The target is a DUF458 domain-containing protein from the Patescibacteria group. Its binding site lies mostly across a set of beta strands, where small and hydrophobic residues are bordered by charged side chains and loops.

Target sequence: MLEFLHNSLGLRLTVPGVVREIIEFMRADLTRRYKVTIGTDSELIRGTHADFVTAIVVHRVGNGGRYFWRRMDNMRMHTLRERIVKEVLISLDIAKDTLSELKKFPLPEFDFEIHIDVGENGPTKAMIQEVVGMVRANNFEPKTKPESYAASNVADRHV

The starting design is a helical minibinder of 92 residues: NDFRDDIYDALFFEFIFAAARLGRRRHARRDAQDRAQRIGERALEFIEQTDDVESAAELLRLFKAAVENGNEDDIRRFEDALRRFRAEAARR

This is the structural model for those sequences.
Amino acid sequence: MLEFLHNSLGLRLTVPGVVREIIEFMRADLTRRYKVTIGTDSELIRGTHADFVTAIVVHRVGNGGRYFWRRMDNMRMHTLRERIVKEVLISLDIAKDTLSELKKFPLPEFDFEIHIDVGENGPTKAMIQEVVGMVRANNFEPKTKPESYAASNVADRHV
Amino acid sequence: NDFRDDIYDALFFEFIFAAARLGRRRHARRDAQDRAQRIGERALEFIEQTDDVESAAELLRLFKAAVENGNEDDIRRFEDALRRFRAEAARR
């Protein structure tokens, strides 16, 4: 099934197209470390359906980044848990395709991670261990969102 | 280090997701929210060009306030902050 993402200019790209832009970005400065992270977020519409947005972020460590995104509309969701699990499953599907395409090219080492976006206001906190386990079971590195990076002790959790 | 890199990524995702939510409501939005969205897109361009976590965090806070409240004061604060941070980055 052919799926399209958009770059920051709004241009539609296939996964191979996204990968070509990532490669160009990395090859523009081979002295840097790169991280490729994929995450999905959702919003309920009328309490019964959810729209999902997936983003791929390429971080040139110390020097900004690039992003790509895709929206999937109008999925029926019954519970918060169902919605959070679907977010992770969508990210995993895109990550598998993206990493598979990246591995076709000789590139410098880069980190490849799944961003777990569980919301800022705490009701999904209990699910964090479950979704981290899902990501690890699929051989990807999970990265959770800090609860509050302006006012919290997030540094202590990552040391 | 790795912690600042993780924060940059998280802020980048939060900004992208907030902008996508605002863009979805386009046909029902007020003119003020359209302006906030345009400024938000310019802020994403800034985030793409810099690894300044502190500026990105403040821009996200101001973007969320501008989107949520939709009043001229919050939008002006957001726009002024973006203009200031871009000017500071250009001077380095």

Every structure and every effect on binding described here comes from computation, with nothing measured in a lab. Each variant makes a change to the binder and is compared with the best design so far.

Problem: What does F12L do in the binder's first helix?

Solution: By the model, the variant is about as likely to bind as the starting design, so F12 stays. The phenylalanine lies against target V57, G65, R66 and Y67, whereas leucine reaches only V57. Binder I16 and A20 meanwhile pick up target W69, which may offset the loss of the ring.

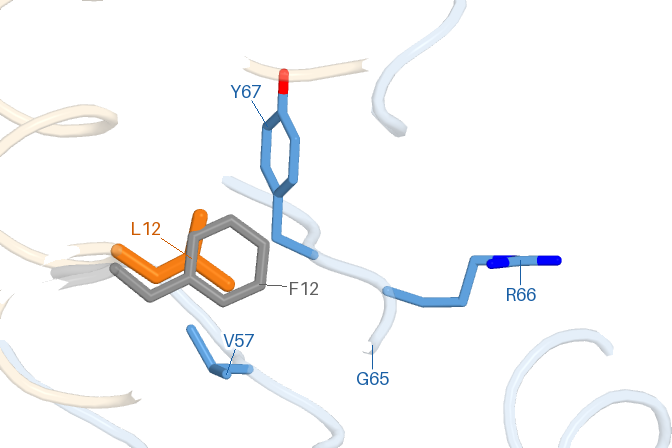
F12L near target V57, G65, R66 and Y67, with the old side chain in gray, the new one in orange and target residues in blue. In every panel, a dashed line is a polar contact in that particular model; the text follows the consensus of the predictions, so the two can differ.

Problem: How does L44D fare in the second helix?

Solution: The model makes binding far less likely, and L44 is kept. Leucine rests against the ring of target Y67, while the aspartate variant cannot be placed reliably on the target. A short, charged side chain is probably a poor partner for this aromatic surface, since burying a charge means stripping away its water.

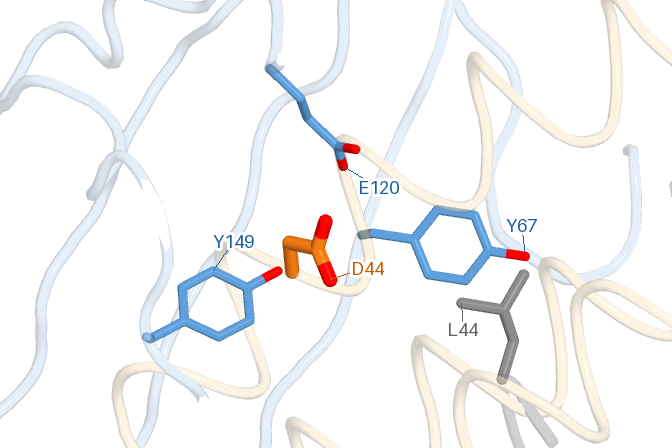
L44D laid onto the earlier design's pose, with target Y67, E120 and Y149.

Problem: What happens when F17Y adds a hydroxyl to a ring on the first helix?

Solution: This variant is less likely to bind, by the model, and is set aside. F17 fits against target T40, D41, V53 and D117. With tyrosine there is no trustworthy bound arrangement, so it is only an inference that the polar tip suits this spot poorly.

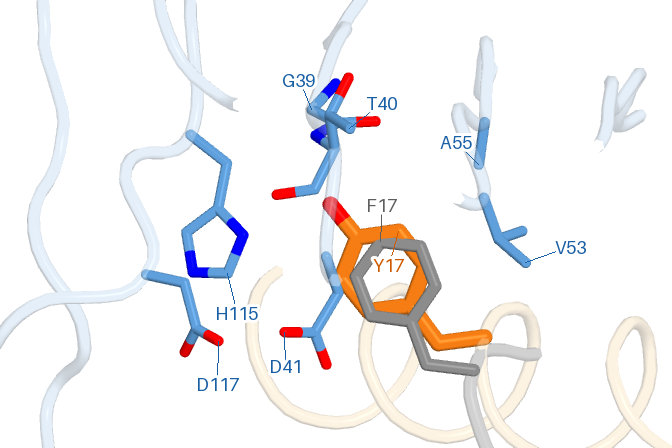
F17Y with the surrounding target residues, including T40, D41, V53 and D117.

Problem: What is the effect of E48T in the second helix?

Solution: Binding becomes far less likely in the model, so E48 remains. The glutamate hydrogen-bonds to target S8 and leans on Y67, while its backbone hydrogen-bonds to that of target G65. The variant's position on the target is uncertain. Threonine may be too short to reach S8, and its branching close to the backbone may unsettle the helix.

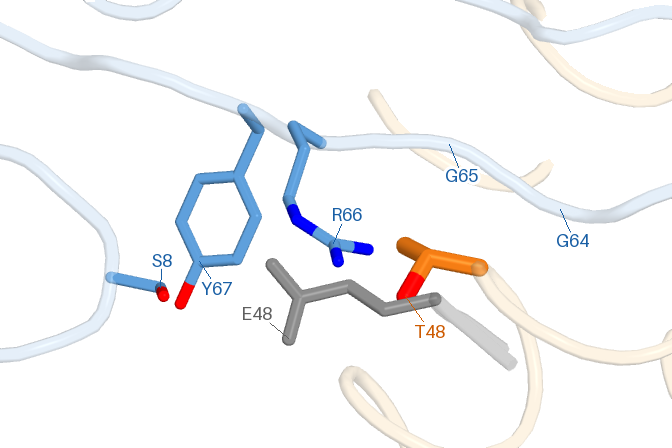
E48T laid onto the earlier design's pose, with target S8, G65, R66 and Y67.

Problem: How does the design respond to D5P, early in the first helix?

Solution: It is far less likely to bind, according to the model, and the change is dropped. D5 forms a salt bridge with target R33 and touches H59 and V61; the proline variant yields no dependable complex. Proline has a constrained backbone and no amide hydrogen, so it may distort the start of the helix.

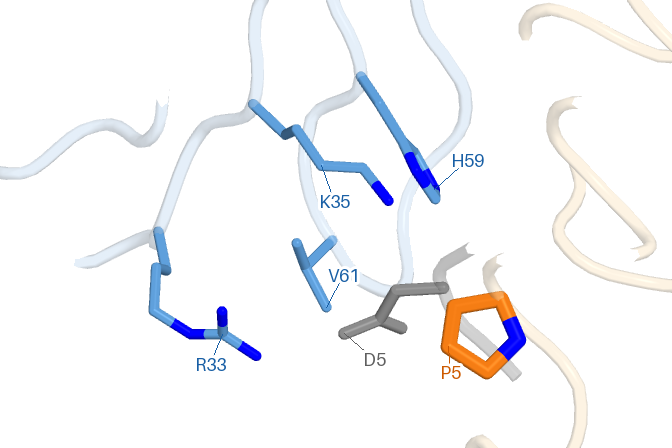
D5P beside target R33, K35, H59 and V61.

Problem: What about D9T, a turn further along?

Solution: The variant is more likely to bind, by the model, and becomes the best design so far. D9 forms a salt bridge with target K35 and a hydrogen bond with H59, but also sits near the negative charge of target E113. Threonine trades these for contact with target T37. Elsewhere, binder D51 gains contact with target H59 and hydrogen bonds to the backbone of N63 and G64. Relief of charge repulsion and a closer-fitting loop plausibly outweigh the lost salt bridge.

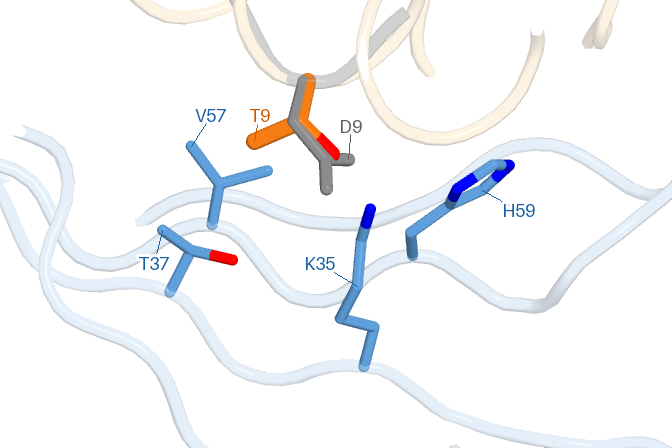
D9T among target K35, T37, V57 and H59.

Problem: With T9 in place, what does D5L do?

Solution: The model rates this variant less likely to bind, and D5 stays. Leucine keeps the contacts with target K35, H59 and V61 but cannot form the salt bridge to R33. Binder Y8 loses its hold on target G64 and G65, and binder F12 loses G65 too. In exchange, binder T9 gains target K35 and H59, and binder A20 gains target W69. The loosening around the glycines may matter, but the contacts single out no cause.

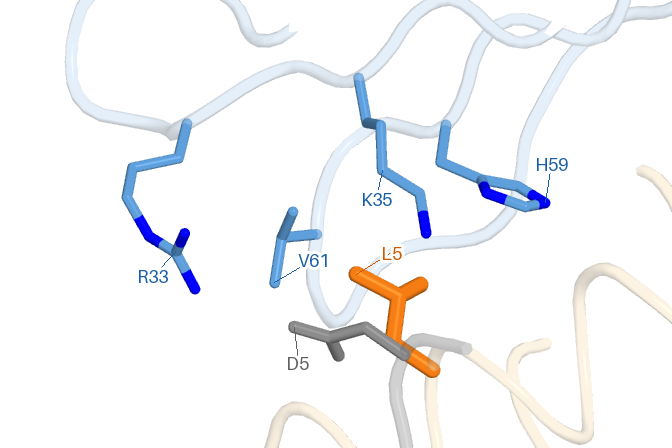
D5L with target R33, K35, H59 and V61.

Problem: What follows from D51Q, in the loop after the binder's second helix?

Solution: Binding is less likely by the model, so the aspartate is retained. Binder D51 hydrogen-bonds to target H59 and to the backbone of G62, N63 and G64. Glutamine keeps the H59 bond and still touches G62, but the backbone bonds disappear. A compact carboxylate seems to fit this target loop better than a longer, neutral amide.

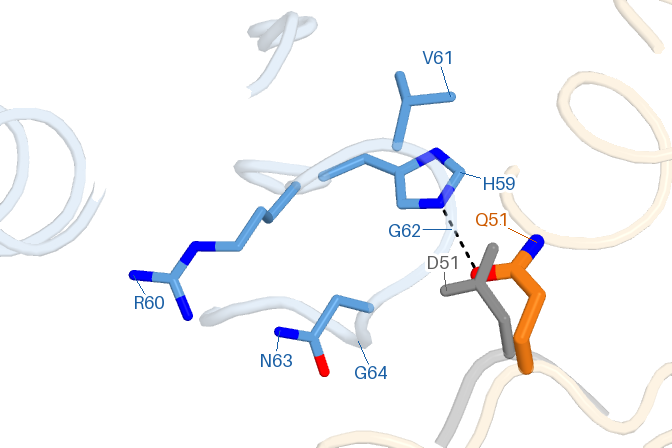
Binder change D51Q alongside target residues H59 through G64.

Problem: How does T50N, next door in the same loop, turn out?

Solution: By the model it is more likely to bind, and N50 joins T9 in the best design so far. Threonine and asparagine both only graze target G64. The gains lie elsewhere, as binder D51 meets target N63 and binder A10 meets target P146. Asparagine readily adopts turn geometries that threonine resists, so it may help by shaping the loop.

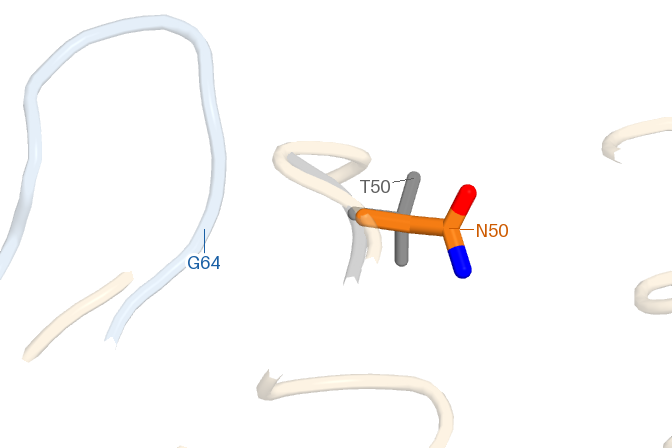
T50N next to target G64.

Problem: What does F17Y do now that the binder carries D9T+T50N?

Solution: The variant is again less likely to bind in the model, and F17 is kept. Tyrosine maintains contact with target T40, D41 and V53, loses D117, and hydrogen-bonds to the backbone of G39 and T40. Binder R21 also gains a salt bridge to target E43. The new bonds may fail to repay the cost of taking a hydroxyl out of water and fitting it in.

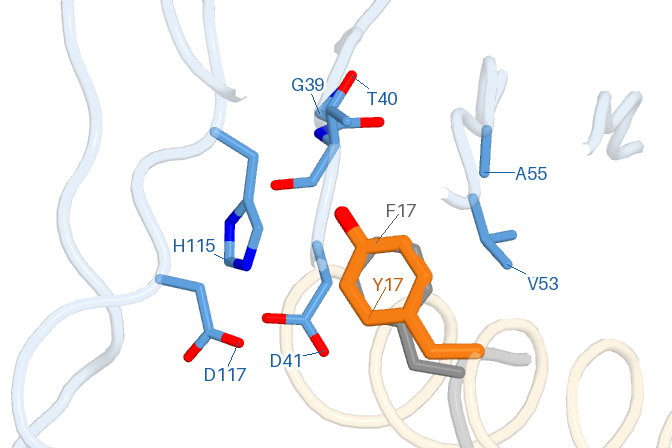
F17Y near target G39, T40, D41, V53 and D117.

Problem: What comes of I47N in the second helix?

Solution: The model finds it far less likely to bind, so I47 stays. Isoleucine only brushes target G64, and asparagine brushes G64 and G65, which does not explain so large a drop. Perhaps isoleucine supports the binder's own fold in a way that a small polar residue cannot.

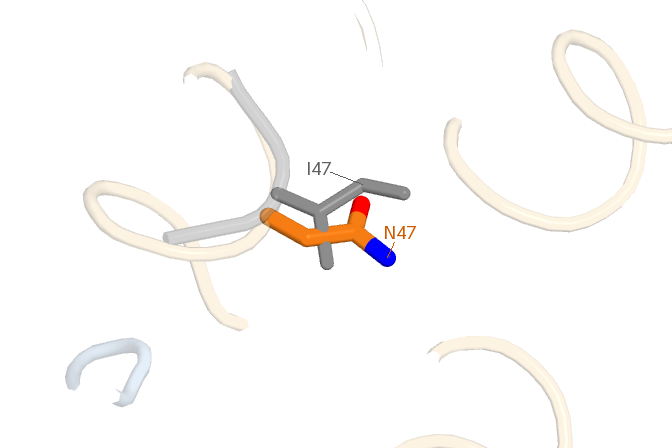
I47N on the binder, with no target residue close enough to be drawn.

Problem: Where does D5I leave the design?

Solution: It is about as likely to bind as before, by the model, and the change is not adopted. Isoleucine gives up the salt bridge with target R33, keeps H59 and V61, and adds K35, while binder A10 loses target P146. The salt bridge therefore looks dispensable here, and its loss alone is a doubtful explanation for D5L, although that change was made before T50N.

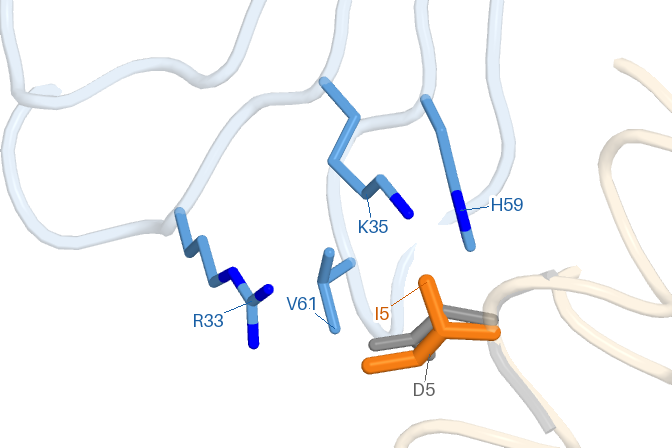
D5I beside target R33, K35, H59 and V61.

Problem: What happens with L11A in the first helix?

Solution: This variant is far less likely to bind, the model predicts, and L11 is retained. Leucine makes only glancing contact with target Y149, and alanine has no consistent partner. Binder A10 loses target P146, while binder D2 gains a salt bridge to target R33 and binder I7 reaches Y149. These shifts hardly account for the result. As with I47, the larger side chain may help hold the binder's helices together.

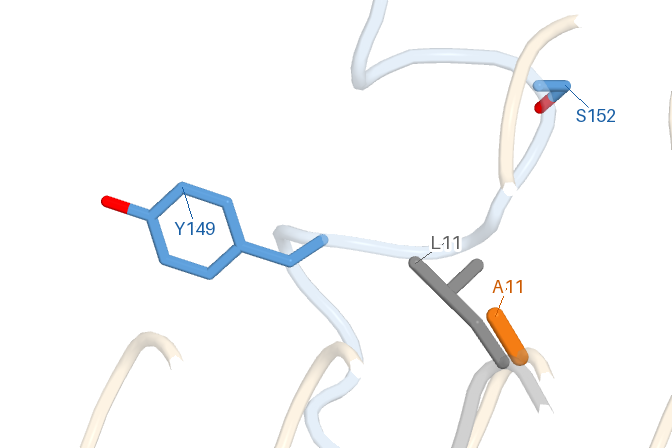
L11A with target Y149 and S152.

Problem: How does I7L, also in the first helix, compare?

Solution: Binding is more likely by the model, so L7 is carried forward with T9 and N50. Isoleucine sits against target P146, whereas leucine only skims it, and binder F17 loses its contact with target D117. The contacts do not explain the gain. One possibility is that leucine, which generally favors helices more than isoleucine does, steadies this stretch.

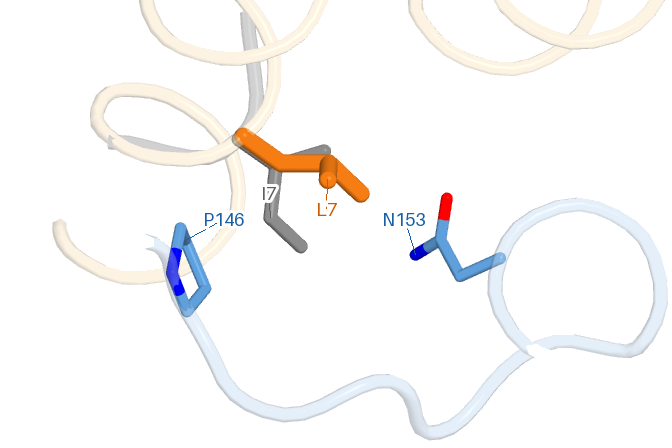
I7L near target P146 and N153.

Problem: What does F17I do by replacing the ring with a branched side chain?

Solution: The modelled likelihood of binding is essentially unchanged, and F17 stays. Isoleucine holds on to target D41 and V53 but loses T40. Binder L7 and L11 gain target Y149 and binder I16 gains target W69, while binder A10 and E48 lose target P146 and R66, respectively. Taken with the tyrosine variants, this suggests that being nonpolar matters more here than being aromatic.

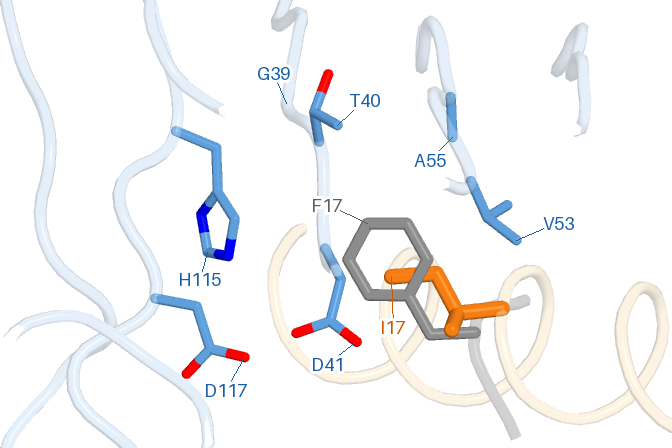
F17I among target residues including T40, D41, V53 and A55.

Problem: What is the result of D5E, which lengthens the acidic side chain?

Solution: By the model, the variant is about as likely to bind as the best design so far, which keeps D5. In that design, D5 touches only target H59. Glutamate adds target V61 and salt bridges to R33 and K35. Binder L7 and L11 gain target Y149, while binder A10 and E48 lose target P146 and R66. Salt bridges at the edge of an interface compete with water, which may be why these bring no clear benefit.

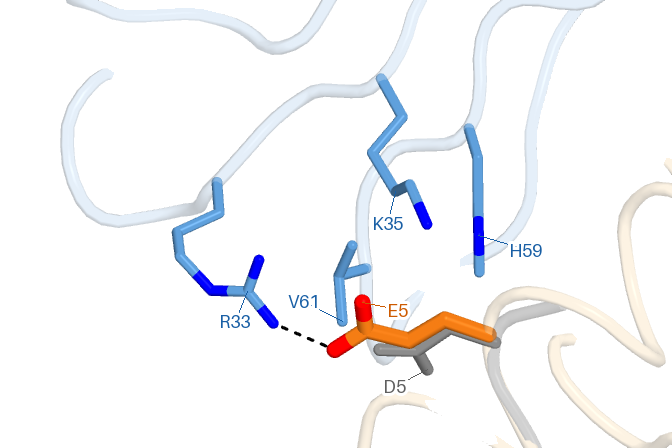
D5E with target R33, K35, H59 and V61.

Problem: How does K64Y play out in the third helix?

Solution: The model sees binding as about equally likely, so K64 remains. Lysine lies against target V159, and tyrosine meets V154 instead. Binder L7 gains target Y149, and binder E14 forms a salt bridge with target K145 but also nears the like charge of D117. These exchanges appear to roughly cancel.

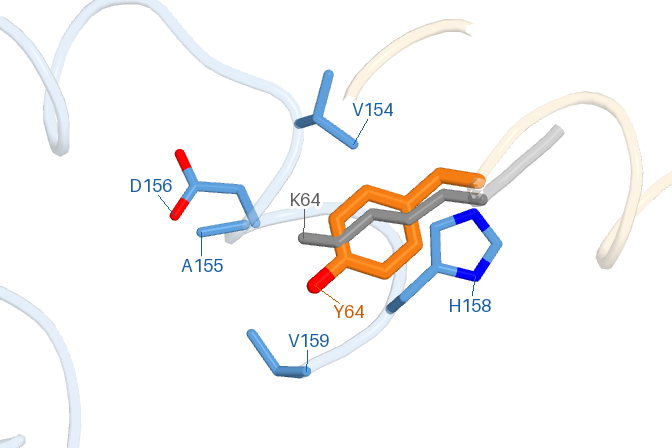
K64Y near target V154, D156, H158 and V159.

The best design overall carries I7L+D9T+T50N and, by the model, is far more likely to bind than the starting design. Its interface is predicted with confidence.

Final sequence: NDFRDDLYTALFFEFIFAAARLGRRRHARRDAQDRAQRIGERALEFIEQNDDVESAAELLRLFKAAVENGNEDDIRRFEDALRRFRAEAARR

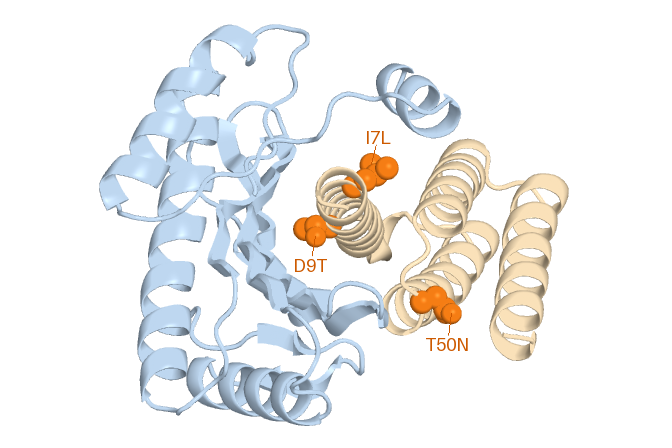
The whole final complex, with the target in pale blue, the binder in pale orange and the side chains that differ from the start as orange spheres.

The predictions favor a binder that lays a nonpolar helical face across the target's strands. Binder F12, F13, I16, F17 and A20 cover the surface around target V53, A55, V57 and Y67, with leucine tolerated at position 12 and isoleucine at 17. Charges flank this face: binder D6 pairs with target K35 and K143, and binder R21, R24 and R25 meet the acidic patch of target D41, E43 and D51, though no variant changes those binder residues. Binder position 9 does better with neutral threonine than with an acid near target E113, while position 5 accepts aspartate, glutamate or isoleucine.

Along target H59 to Y67, the predictions favor a hydrophobic binder L44, the reach of E48, and a short D51 that bonds to the target's backbone. Binder L7, L11, I47 and N50 are preferred despite scarcely touching the target, possibly because they shape the binder itself. The changes to avoid are proline or leucine at binder position 5, alanine at 11, tyrosine at 17, aspartate at 44, asparagine at 47, threonine at 48 and glutamine at 51.